Substitutions in an antibody Fv directed at a DUF433 protein

The target was a bacterial DUF433 domain-containing protein, whose residues appear without a prefix: MPAVQTGYEHISLDDRKVPIIAGTTMKVVELVQEKIAYGWSAEELHFQHPSLTLGQIYSALAYYADHHDEFDGKIEKVMESVDAMRRSAGPSPLLQRLKAKGLL

The starting Fv, numbered sequentially along its heavy (H:) and light (L:) chains, was: VH: QVQLVESGAEVKKPGSSVKVSCKASGGSIWISMFSWVRQAPGQGPEWMGGIVLMRGVTKYAPKFQGRVTITADDFAGTVYMELSSLRSEDTAMYYCAKKKLFTAHNYFDVWGKGTTVTVSS VL: QSVLTQPPSVSAAPGQKVTISCSGSSSNIGFNGVSWYQQLPGTAPKLLIYDNNKRASGIPDRFSGSKSGTSATLGITGLQTGDEADYYCGTKDNSHSFSMVFGGGTKLTVL

Backbone model:
């Protein structure tokens, strides 16, 4: 099926109605998850994804900002899973020693 | 169902410091910003600053910059606030509160019960 | 001196409705979503409304919110004696280092 236009130049819906950067396989939610997880700016996202333009990245972030309710639940579930895996692995031994000594 | 519990009430002398803790439990807190908000008697809440647990990054309200230090132990789920150079005007109820780490959301969805800091000689 | 301005008090009888206003500026209410909090006597604030007009989980639909320009309004219908509390608006203020800011509060009395 052809991609569905969203009113954002670089953003379309795929055949499952998932927002993507048009002409790529990059989902809007994937960029947003990286931005949240790493604290990256749009410019850092561009550095990490050199095949994307800043226009594509800013359009994805704008789309997210205007539709955040449809994304935030999914992002939250993914991040809860990441946190659970992080907690089961435990804190690093070095970090534990520094905290026990009051240096952190 | 995240729950936040602050440490016990404190009575302090002017010029000293206070360190208050907030224990978080009952859910995933890593993707949250934890904030300290105080409320003097008869006044509205006042945001002091916050910390993002995932990255350990802090932000302070300009009024408190230089007097407040916020730290965290993310594996223990505990956030700390230290306020220095105390004055009588710092007498207030101190709350920890959290919000989701989504830039489109500017509200606190969970609040602790609060703890009183009294500054008197 | 609260960045956001609220009336100090409002009152109405059980079963009636009230509105509580919150006035700000273009750098806060005009740009950012507004939240509303209920503070029952001796308790911590509790989120009622976020993003101007969305109810928090478990909040009955007799609580509503709206925003127009640089002003926000909390509406409460079917007033109950248990609604007697202080009510605060809150938002982000872009001109104050993106700090969270709150109103001075409105005391609701149910007569």
């Amino acid at each position: 099926m052809p991609a569905v236009q969203t009113g954002y130049e670089h953003i379309s819906l795929d055949d499952r109605k998932v927002p993507i950067i048009a002409g790529t396989t990059m989902k809007v939610v994937e960029l947003v998850q990286e931005k949240i997880a790493y604290g990256w700016s749009a410019e850092e996202l561009h550095f990490q994804h050199p095949s994307l333009t800043l226009g594509q990245i800013y359009s994805a972030l704008a789309y997210y900002a205007d539709h955040h309710d449809e994304f935030d639940g999914k992002i939250e579930k993914v991040m809860e899973s990441v946190d659970a895996m992080r907690r089961s692995a435990g804190p690093s031994p070095l970090l534990q020693r520094l905290k026990a000594k009051g240096l952190l | 169902q995240v729950q936040l519990v602050e440490s016990g009430a404190e009575v302090k002398k002017p010029g000293s410091s206070v360190k208050v803790s907030c224990k978080a439990s009952g859910g995933s807190i890593w993707i949250s910003m934890f904030s300290w908000v105080r409320q003097a008697p008869g006044q509205g809440p006042e945001w002091m600053g916050g910390i993002v647990l995932m990255r350990g990054v802090t932000k302070y309200a300009p009024k408190f910059q230089g007097r407040v230090t916020i730290t965290a132990d993310d594996f223990a789920g505990t956030v700390y606030m230290e306020l220095s150079s105390l004055r009588s005007e710092d007498t207030a109820m101190y709350y920890c509160a959290k919000k989701k780490l989504f830039t489109a959301h500017n509200y606190f969805d969970v609040w602790g019960k609060g703890t009183t800091v009294t500054v008197s000689s | 001196q609260s960045v956001l301005t609220q009336p100090p008090s409002v009152s109405a009888a059980p079963g009636q409705k009230v509105t509580i206003s919150c006035s700000g500026s273009s750098s806060n209410i005009g740009f950012n979503g507004v939240s509303w909090y209920q503070q029952l006597p001796g308790t911590a604030p509790k989120l009622l409304i976020y993003d101007n007009n969305k109810r928090a989980s478990g909040i009955p639909d007799r609580f509503s919110g709206s925003k127009s320009g640089t002003s926000a309004t909390l509406g409460i219908t079917g007033l109950q004696t248990g609604d007697e509390a202080d009510y605060y608006c809150g938002t982000k203020d872009n001109s104050h280092s993106f700090s969270m800011v709150f109103g001075g509060g409105t005391k609701l009395t149910v007569l």

All structures and binding outcomes described here were computed, and none was measured.

1. The first design was H:Trp30→Phe + H:Ile31→Phe + H:Arg55→Ser + H:Lys100→Tyr. H:Trp30 had rested on Val82, Asp83 and Arg86, H:Ile31 on Ile36 and Met79, and H:Arg55 on Tyr38 and Gly39, while H:Lys100 formed a salt bridge with Glu76. The design ranked lower than the starting Fv, which remained the incumbent. No reliable pose emerged; losing the charge pair was one possible cause.

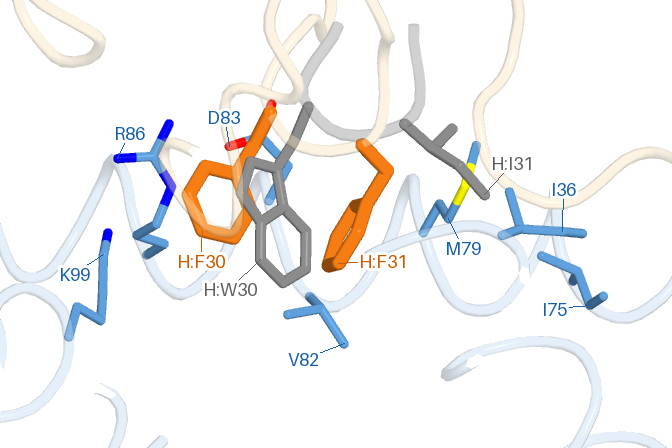
H:Trp30→Phe + H:Ile31→Phe near Ile36, Met79, Val82 and Arg86, with old side chains gray, new ones orange and target residues blue. Only one of the repeated predictions is pictured each time, with dashes for its possible hydrogen bonds; only those that persist from model to model count as bonds in the text.

2. In H:Met33→Leu + H:Arg55→Lys + H:Lys59→Arg + H:Ala104→Phe, H:Met33 and H:Lys59 had lacked steady contacts, H:Arg55 had met Tyr38 and Gly39, and H:Ala104 had touched His68. This design ranked higher and became the incumbent. H:Phe104 spread across Tyr64, Ala65 and His68, H:Arg59 hydrogen-bonded to the Tyr38 backbone, and H:Lys55 stayed against Tyr38. The added aromatic packing and hydrogen bond plausibly outweighed a lost salt bridge between L:Lys54 and Asp69, though no substitution was isolated.

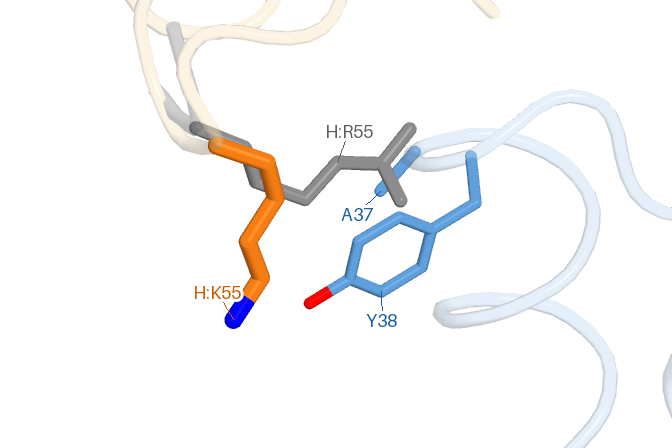
H:Arg55→Lys beside Ala37 and Tyr38, with the old binder laid onto the new pose.

3. H:Arg59→Phe + H:Phe102→Tyr altered the hydrogen-bond donor to Tyr38 and a CDR-H3 ring lying against Ile36, Asp72, Ile75 and Glu76. It ranked far lower, and its placement was uncertain. Phenylalanine cannot donate that bond, and the tyrosine hydroxyl may have been awkward near the isoleucines.

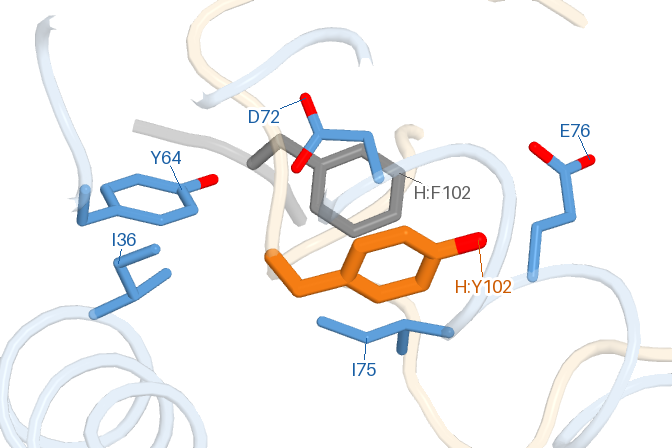
H:Phe102→Tyr among Ile36, Asp72, Ile75 and Glu76.

4. Next came H:Trp30→Phe + H:Gly56→Asp. The tryptophan had covered Val82, Asp83 and Arg86; the glycine had no steady partner. The ranking was essentially unchanged, and the incumbent stayed. H:Phe30 kept Asp83 and Arg86 but missed Val82, while H:Asp56 made no lasting contact. A smaller ring apparently sufficed in this combination.

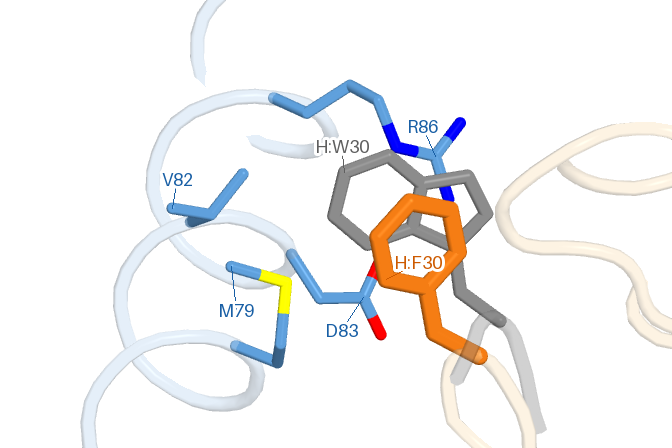
H:Trp30→Phe with Met79, Val82, Asp83 and Arg86.

5. H:Trp30→Phe + H:Lys55→Arg + H:Phe104→Gly + L:Ser97→Arg changed, respectively, contacts with the Val82–Arg86 stretch, Tyr38, the Tyr64–His68 patch and the Gly39 backbone. The result ranked lower and could not be placed with confidence. Since H:Phe30 had just been tolerated, likelier causes were the missing ring at H:104 or a bulky arginine crowding Gly39.

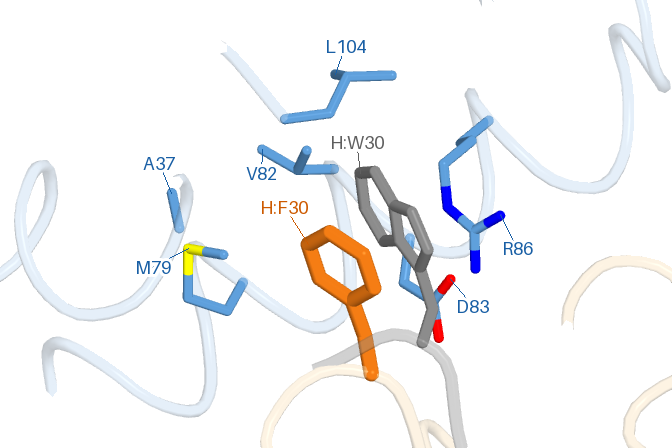
H:Trp30→Phe near Met79, Val82, Asp83 and Arg86.

6. H:Trp30→Tyr + H:Phe104→Ala replaced two rings, the first lying on Val82, Asp83 and Arg86, the second on Tyr64, Ala65 and His68. The pair ranked lower than the incumbent. H:Tyr30 retained its predecessor's partners and added Met79, whereas H:Ala104 reached only His68. Uncovering Tyr64 and Ala65 seemed the more probable cost.

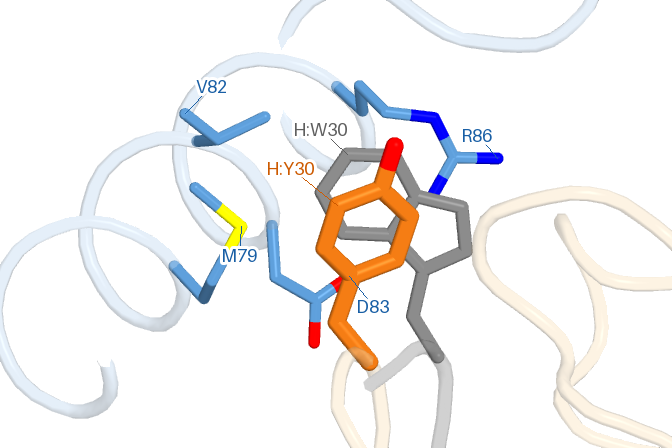
H:Trp30→Tyr against Met79, Val82, Asp83 and Arg86.

7. H:Thr103→Ser + H:Asn106→Tyr involved a CDR-H3 threonine that had leaned on Tyr64 and an asparagine without steady target contacts. Ranking far higher, this design became the incumbent. H:Ser103 only grazed Asp72 and H:Tyr106 had no steady partner, so their own contacts did not explain the gain. Elsewhere, H:Trp30 and H:Met54 reached Met79, and H:Val52 met Ala37. A change in the loop may have seated the Fv better on these nonpolar residues.

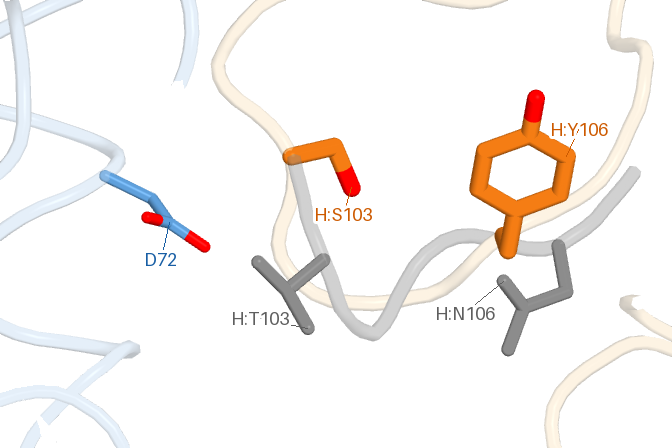
H:Thr103→Ser + H:Asn106→Tyr with Asp72, the old binder laid onto the new pose.

8. The design H:Ser28→Arg + H:Lys55→Asp + H:Leu101→Glu + L:Ser97→Ile followed. H:Ser28 had hydrogen-bonded to Asp83, H:Lys55 had lain along Ala37 and Tyr38, H:Leu101 had touched Ile36, and L:Ser97 had brushed Gly39. It ranked far lower, with no dependable pose. Carboxylates are costly to strip of water, and probably suited the surface around Ile36 and Ala37 poorly.

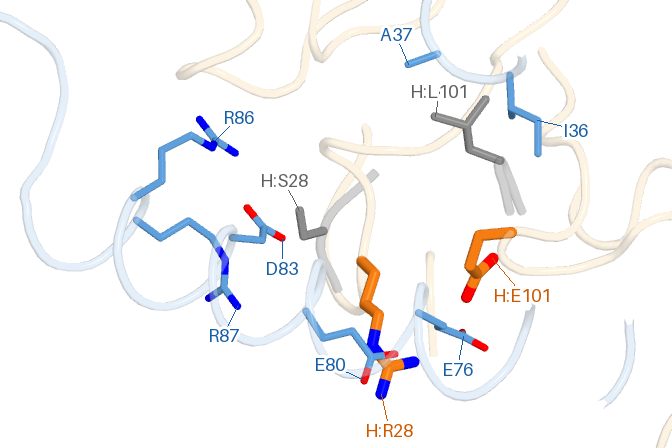
H:Ser28→Arg + H:Leu101→Glu near Ile36, Ala37, Asp83 and Arg87, with the variant laid onto the earlier design's pose.

9. H:Ile31→Leu + H:Val52→Ile exchanged aliphatic residues that had contacted Met79 and Ala37, respectively. The design ranked higher and took over as incumbent. H:Leu31 extended from Met79 to Glu80 and Asp83, and H:Ile52 remained on Ala37, although H:Arg59 lost its bond to the Tyr38 backbone. Shifted branching and an extra carbon may together have improved the fit without adding polarity.

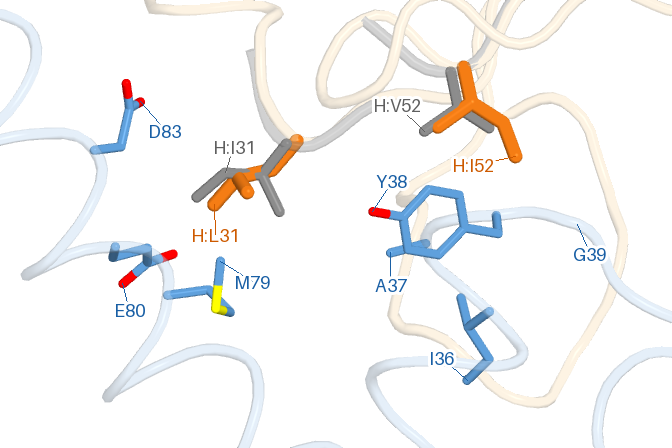
H:Ile31→Leu + H:Val52→Ile with Ala37, Met79, Glu80 and Asp83.

10. With H:Leu31→Arg + H:Phe102→Asp, charges replaced the leucine on Met79, Glu80 and Asp83 and the ring that now lay on Gln33, Ile36, Ile75 and Met79. This ranked far lower, and no convincing complex was predicted. Both substitutions removed nonpolar cover from Met79, and the aspartate may also have been repelled by Asp72 and Glu76.

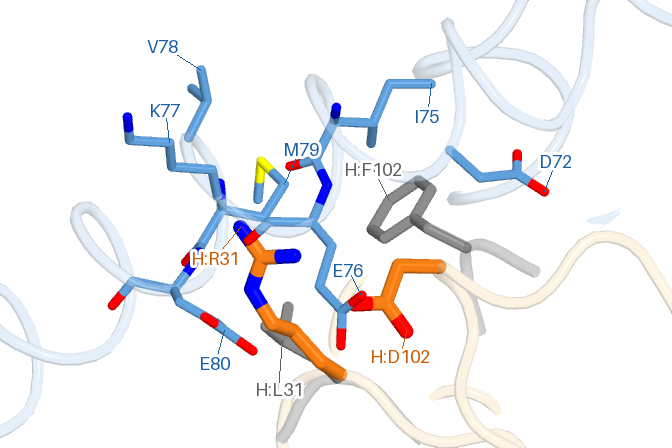
H:Leu31→Arg + H:Phe102→Asp near Asp72, Ile75, Glu76, Met79 and Glu80, with the variant laid onto the earlier design's pose.

11. H:Ile52→Pro + H:Phe104→Ile changed the residue on Ala37 and the ring on Tyr64, Ala65 and His68. The ranking fell far below the incumbent's. H:Ile104 kept the same partners and the backbone hydrogen bond to Asp72, but H:Pro52 scarcely reached Ala37, and H:Ser28 lost Asp83 and Arg87. Proline may have distorted CDR-H2, or isoleucine may have matched the aromatic patch less closely.

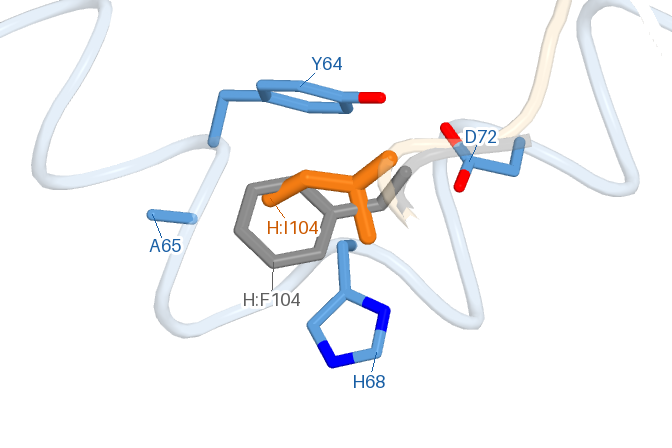
H:Phe104→Ile with Tyr64, Ala65, His68 and Asp72.

12. In H:Ser103→Thr + H:Phe104→Ala, the serine had lightly touched Tyr64 and Asp72, beside the ring covering Tyr64, Ala65 and His68. The double reversion ranked far lower. H:Thr103 made the same faint contacts; H:Ala104 touched Tyr64 and His68 and gained a backbone hydrogen bond to Tyr64, but lost Ala65. As in design 6, a methyl group seemed a poor replacement for the ring, though the threonine could have contributed.

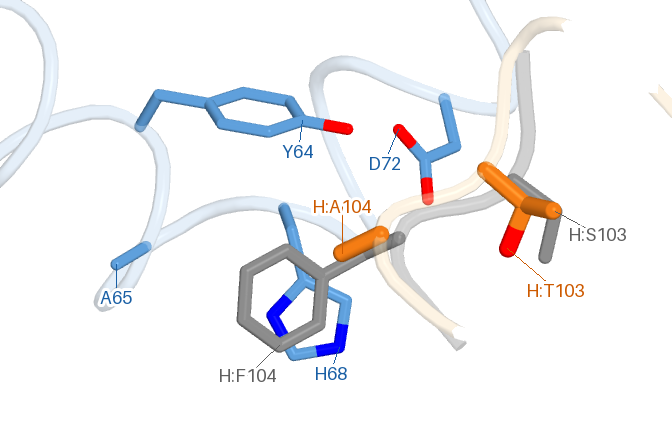
H:Ser103→Thr + H:Phe104→Ala beside Tyr64, Ala65, His68 and Asp72.

13. H:Leu31→Gly + H:Ile52→Met + H:Phe102→Tyr + L:Phe98→Ser acted on residues touching, in order, the Met79–Asp83 stretch, Ala37, the Ile36 and Ile75 surface, and, marginally, Gly39. The combination ranked far lower and yielded no trustworthy pose. Glycine presumably left a gap over Met79, and tyrosine again brought a hydroxyl to a largely nonpolar site.

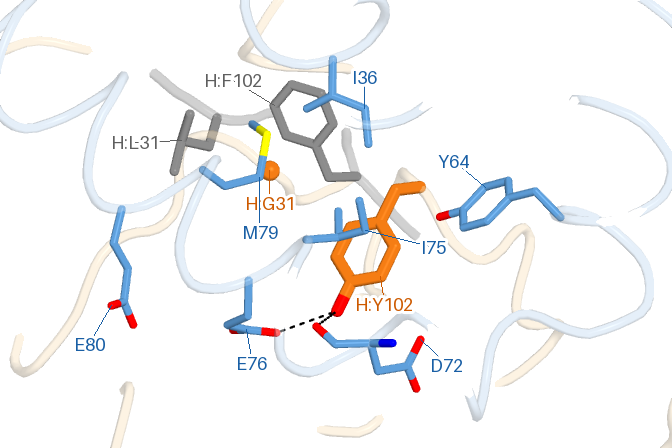
H:Leu31→Gly + H:Phe102→Tyr near Ile36, Ile75, Met79 and Glu80.

14. H:Lys100→Arg + H:Phe102→Arg replaced the salt-bridge partner of Glu76 and the ring on Gln33, Ile36, Ile75 and Met79. The design ranked far lower. Both arginines paired with Glu76, but H:Arg102 lay against Asp72 and Glu76, abandoning the ring's partners. Hydrogen bonds from H:Arg59 and H:Phe104 also disappeared. An extra salt bridge apparently could not repay the lost hydrophobic packing.

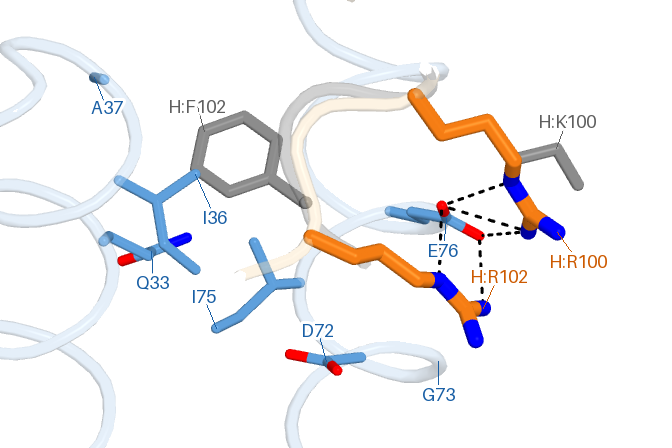
H:Lys100→Arg + H:Phe102→Arg with Ile36, Asp72, Ile75 and Glu76.

15. Before H:Lys55→Arg + H:Leu101→Arg, the lysine had lain on Ala37 and hydrogen-bonded to Tyr38, and the leucine had rested on Ile36. This pair ranked far lower. H:Arg55 kept Tyr38 but lost Ala37, while H:Arg101 hydrogen-bonded to the Ile36 and Ala37 backbone. H:Arg59 lost its bond to Gly39, and H:Phe102 left Gln33. The new bonds may not have offset placing a charge against nonpolar side chains.

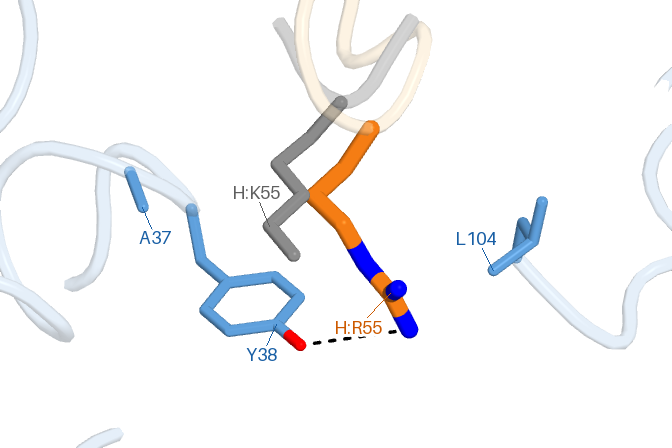
H:Lys55→Arg beside Ala37 and Tyr38.

16. H:Trp30→Glu + L:Ser97→Lys exchanged the indole spanning Met79, Val82, Asp83 and Arg86 and a serine just reaching Gly39. It ranked far lower, leaving the binding mode unresolved. Glutamate might pair with Arg86, but would sit near Asp83 and lacks the broad face shared by the three aromatic residues tried there.

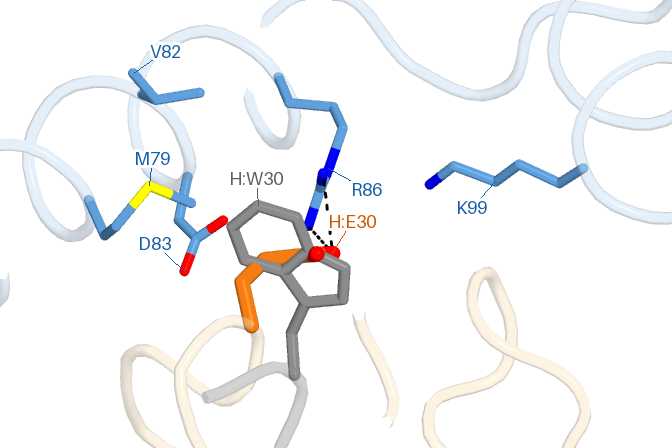
H:Trp30→Glu near Met79, Val82, Asp83 and Arg86.

17. H:Leu101→Tyr + H:Ser103→Ile + H:Phe104→Leu + L:Phe98→Leu altered packing on Ile36 and the Tyr64–His68 patch, along with slight contacts to Asp72 and Gly39. The design ranked far lower, and its pose was unreliable. Added bulk at H:101 and H:103 or the lost ring at H:104 could each have disturbed the seating of CDR-H3.

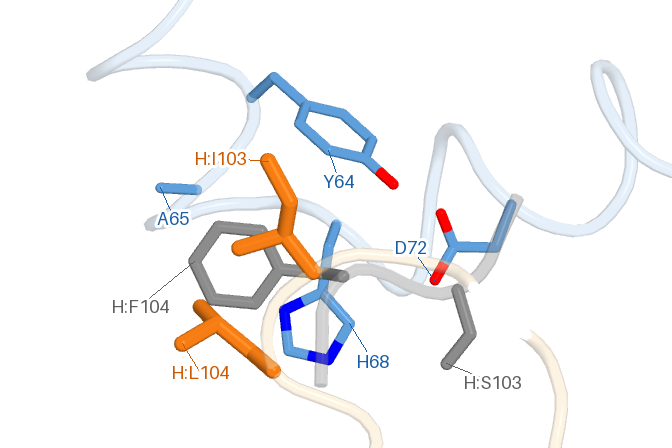
H:Ser103→Ile + H:Phe104→Leu near Tyr64, Ala65, His68 and Asp72.

18. H:Ile52→Met + H:Phe102→Leu changed the contact with Ala37 and the ring on Gln33, Ile36, Ile75 and Met79. This design ranked far lower and had no well-defined pose. Both replacements were hydrophobic, which suggested that shape also mattered at one or both sites.

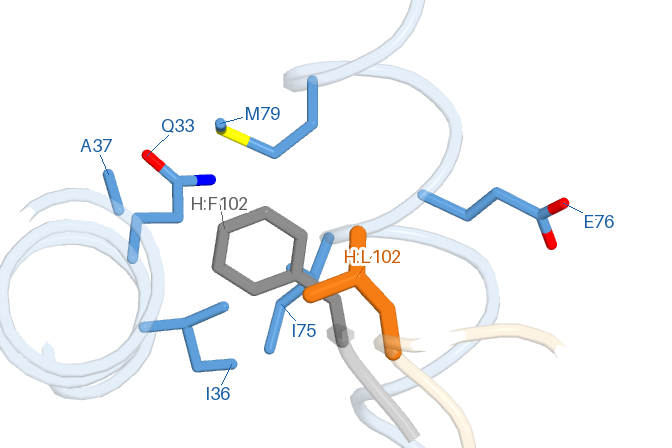
H:Phe102→Leu among Gln33, Ile36, Ile75 and Met79.

Design 9 was the best overall, ranking far higher than the start with a confidently predicted interface. It carried H:Ile31→Leu + H:Met33→Leu + H:Val52→Ile + H:Arg55→Lys + H:Lys59→Arg + H:Thr103→Ser + H:Ala104→Phe + H:Asn106→Tyr.

Its sequence was: VH: QVQLVESGAEVKKPGSSVKVSCKASGGSIWLSLFSWVRQAPGQGPEWMGGIILMKGVTRYAPKFQGRVTITADDFAGTVYMELSSLRSEDTAMYYCAKKKLFSFHYYFDVWGKGTTVTVSS VL: QSVLTQPPSVSAAPGQKVTISCSGSSSNIGFNGVSWYQQLPGTAPKLLIYDNNKRASGIPDRFSGSKSGTSATLGITGLQTGDEADYYCGTKDNSHSFSMVFGGGTKLTVL

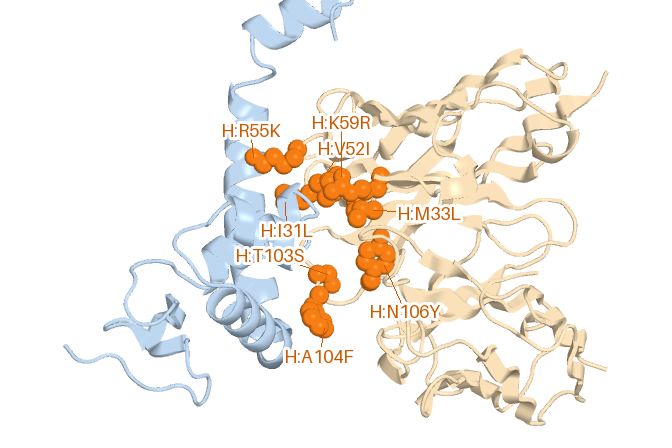
The whole final complex, with the target pale blue, the binder pale orange and side chains that differ from the start as orange spheres.

The predictions favored close nonpolar packing on the target's helices, chiefly by the heavy chain. They preferred phenylalanine at H:102 against Ile36, Ile75 and Met79, phenylalanine at H:104 against Tyr64, Ala65 and His68, and an aromatic ring at H:30 along Val82 to Arg86. Aliphatic H:Leu31, H:Ile52 and H:Leu101 covered Met79, Ala37 and Ile36, and framework H:Phe75 met Arg86, Gly90 and Pro91. A small H:Ser103 was favored together with H:Tyr106, for reasons their contacts left unclear.

Polar interactions complemented this packing: H:Lys100 with Glu76, H:Asp74 with Arg86, H:Ser28 with Asp83, H:Lys55 with Tyr38, H:Arg59 with the Gly39 backbone and H:His105 with His68. The predictions disfavored designs with charges at H:30, H:31, H:101 or H:102, any replacement tried for either CDR-H3 phenylalanine, or large side chains at L:97. Because substitutions always came in groups, these preferences remained inferences for any single position.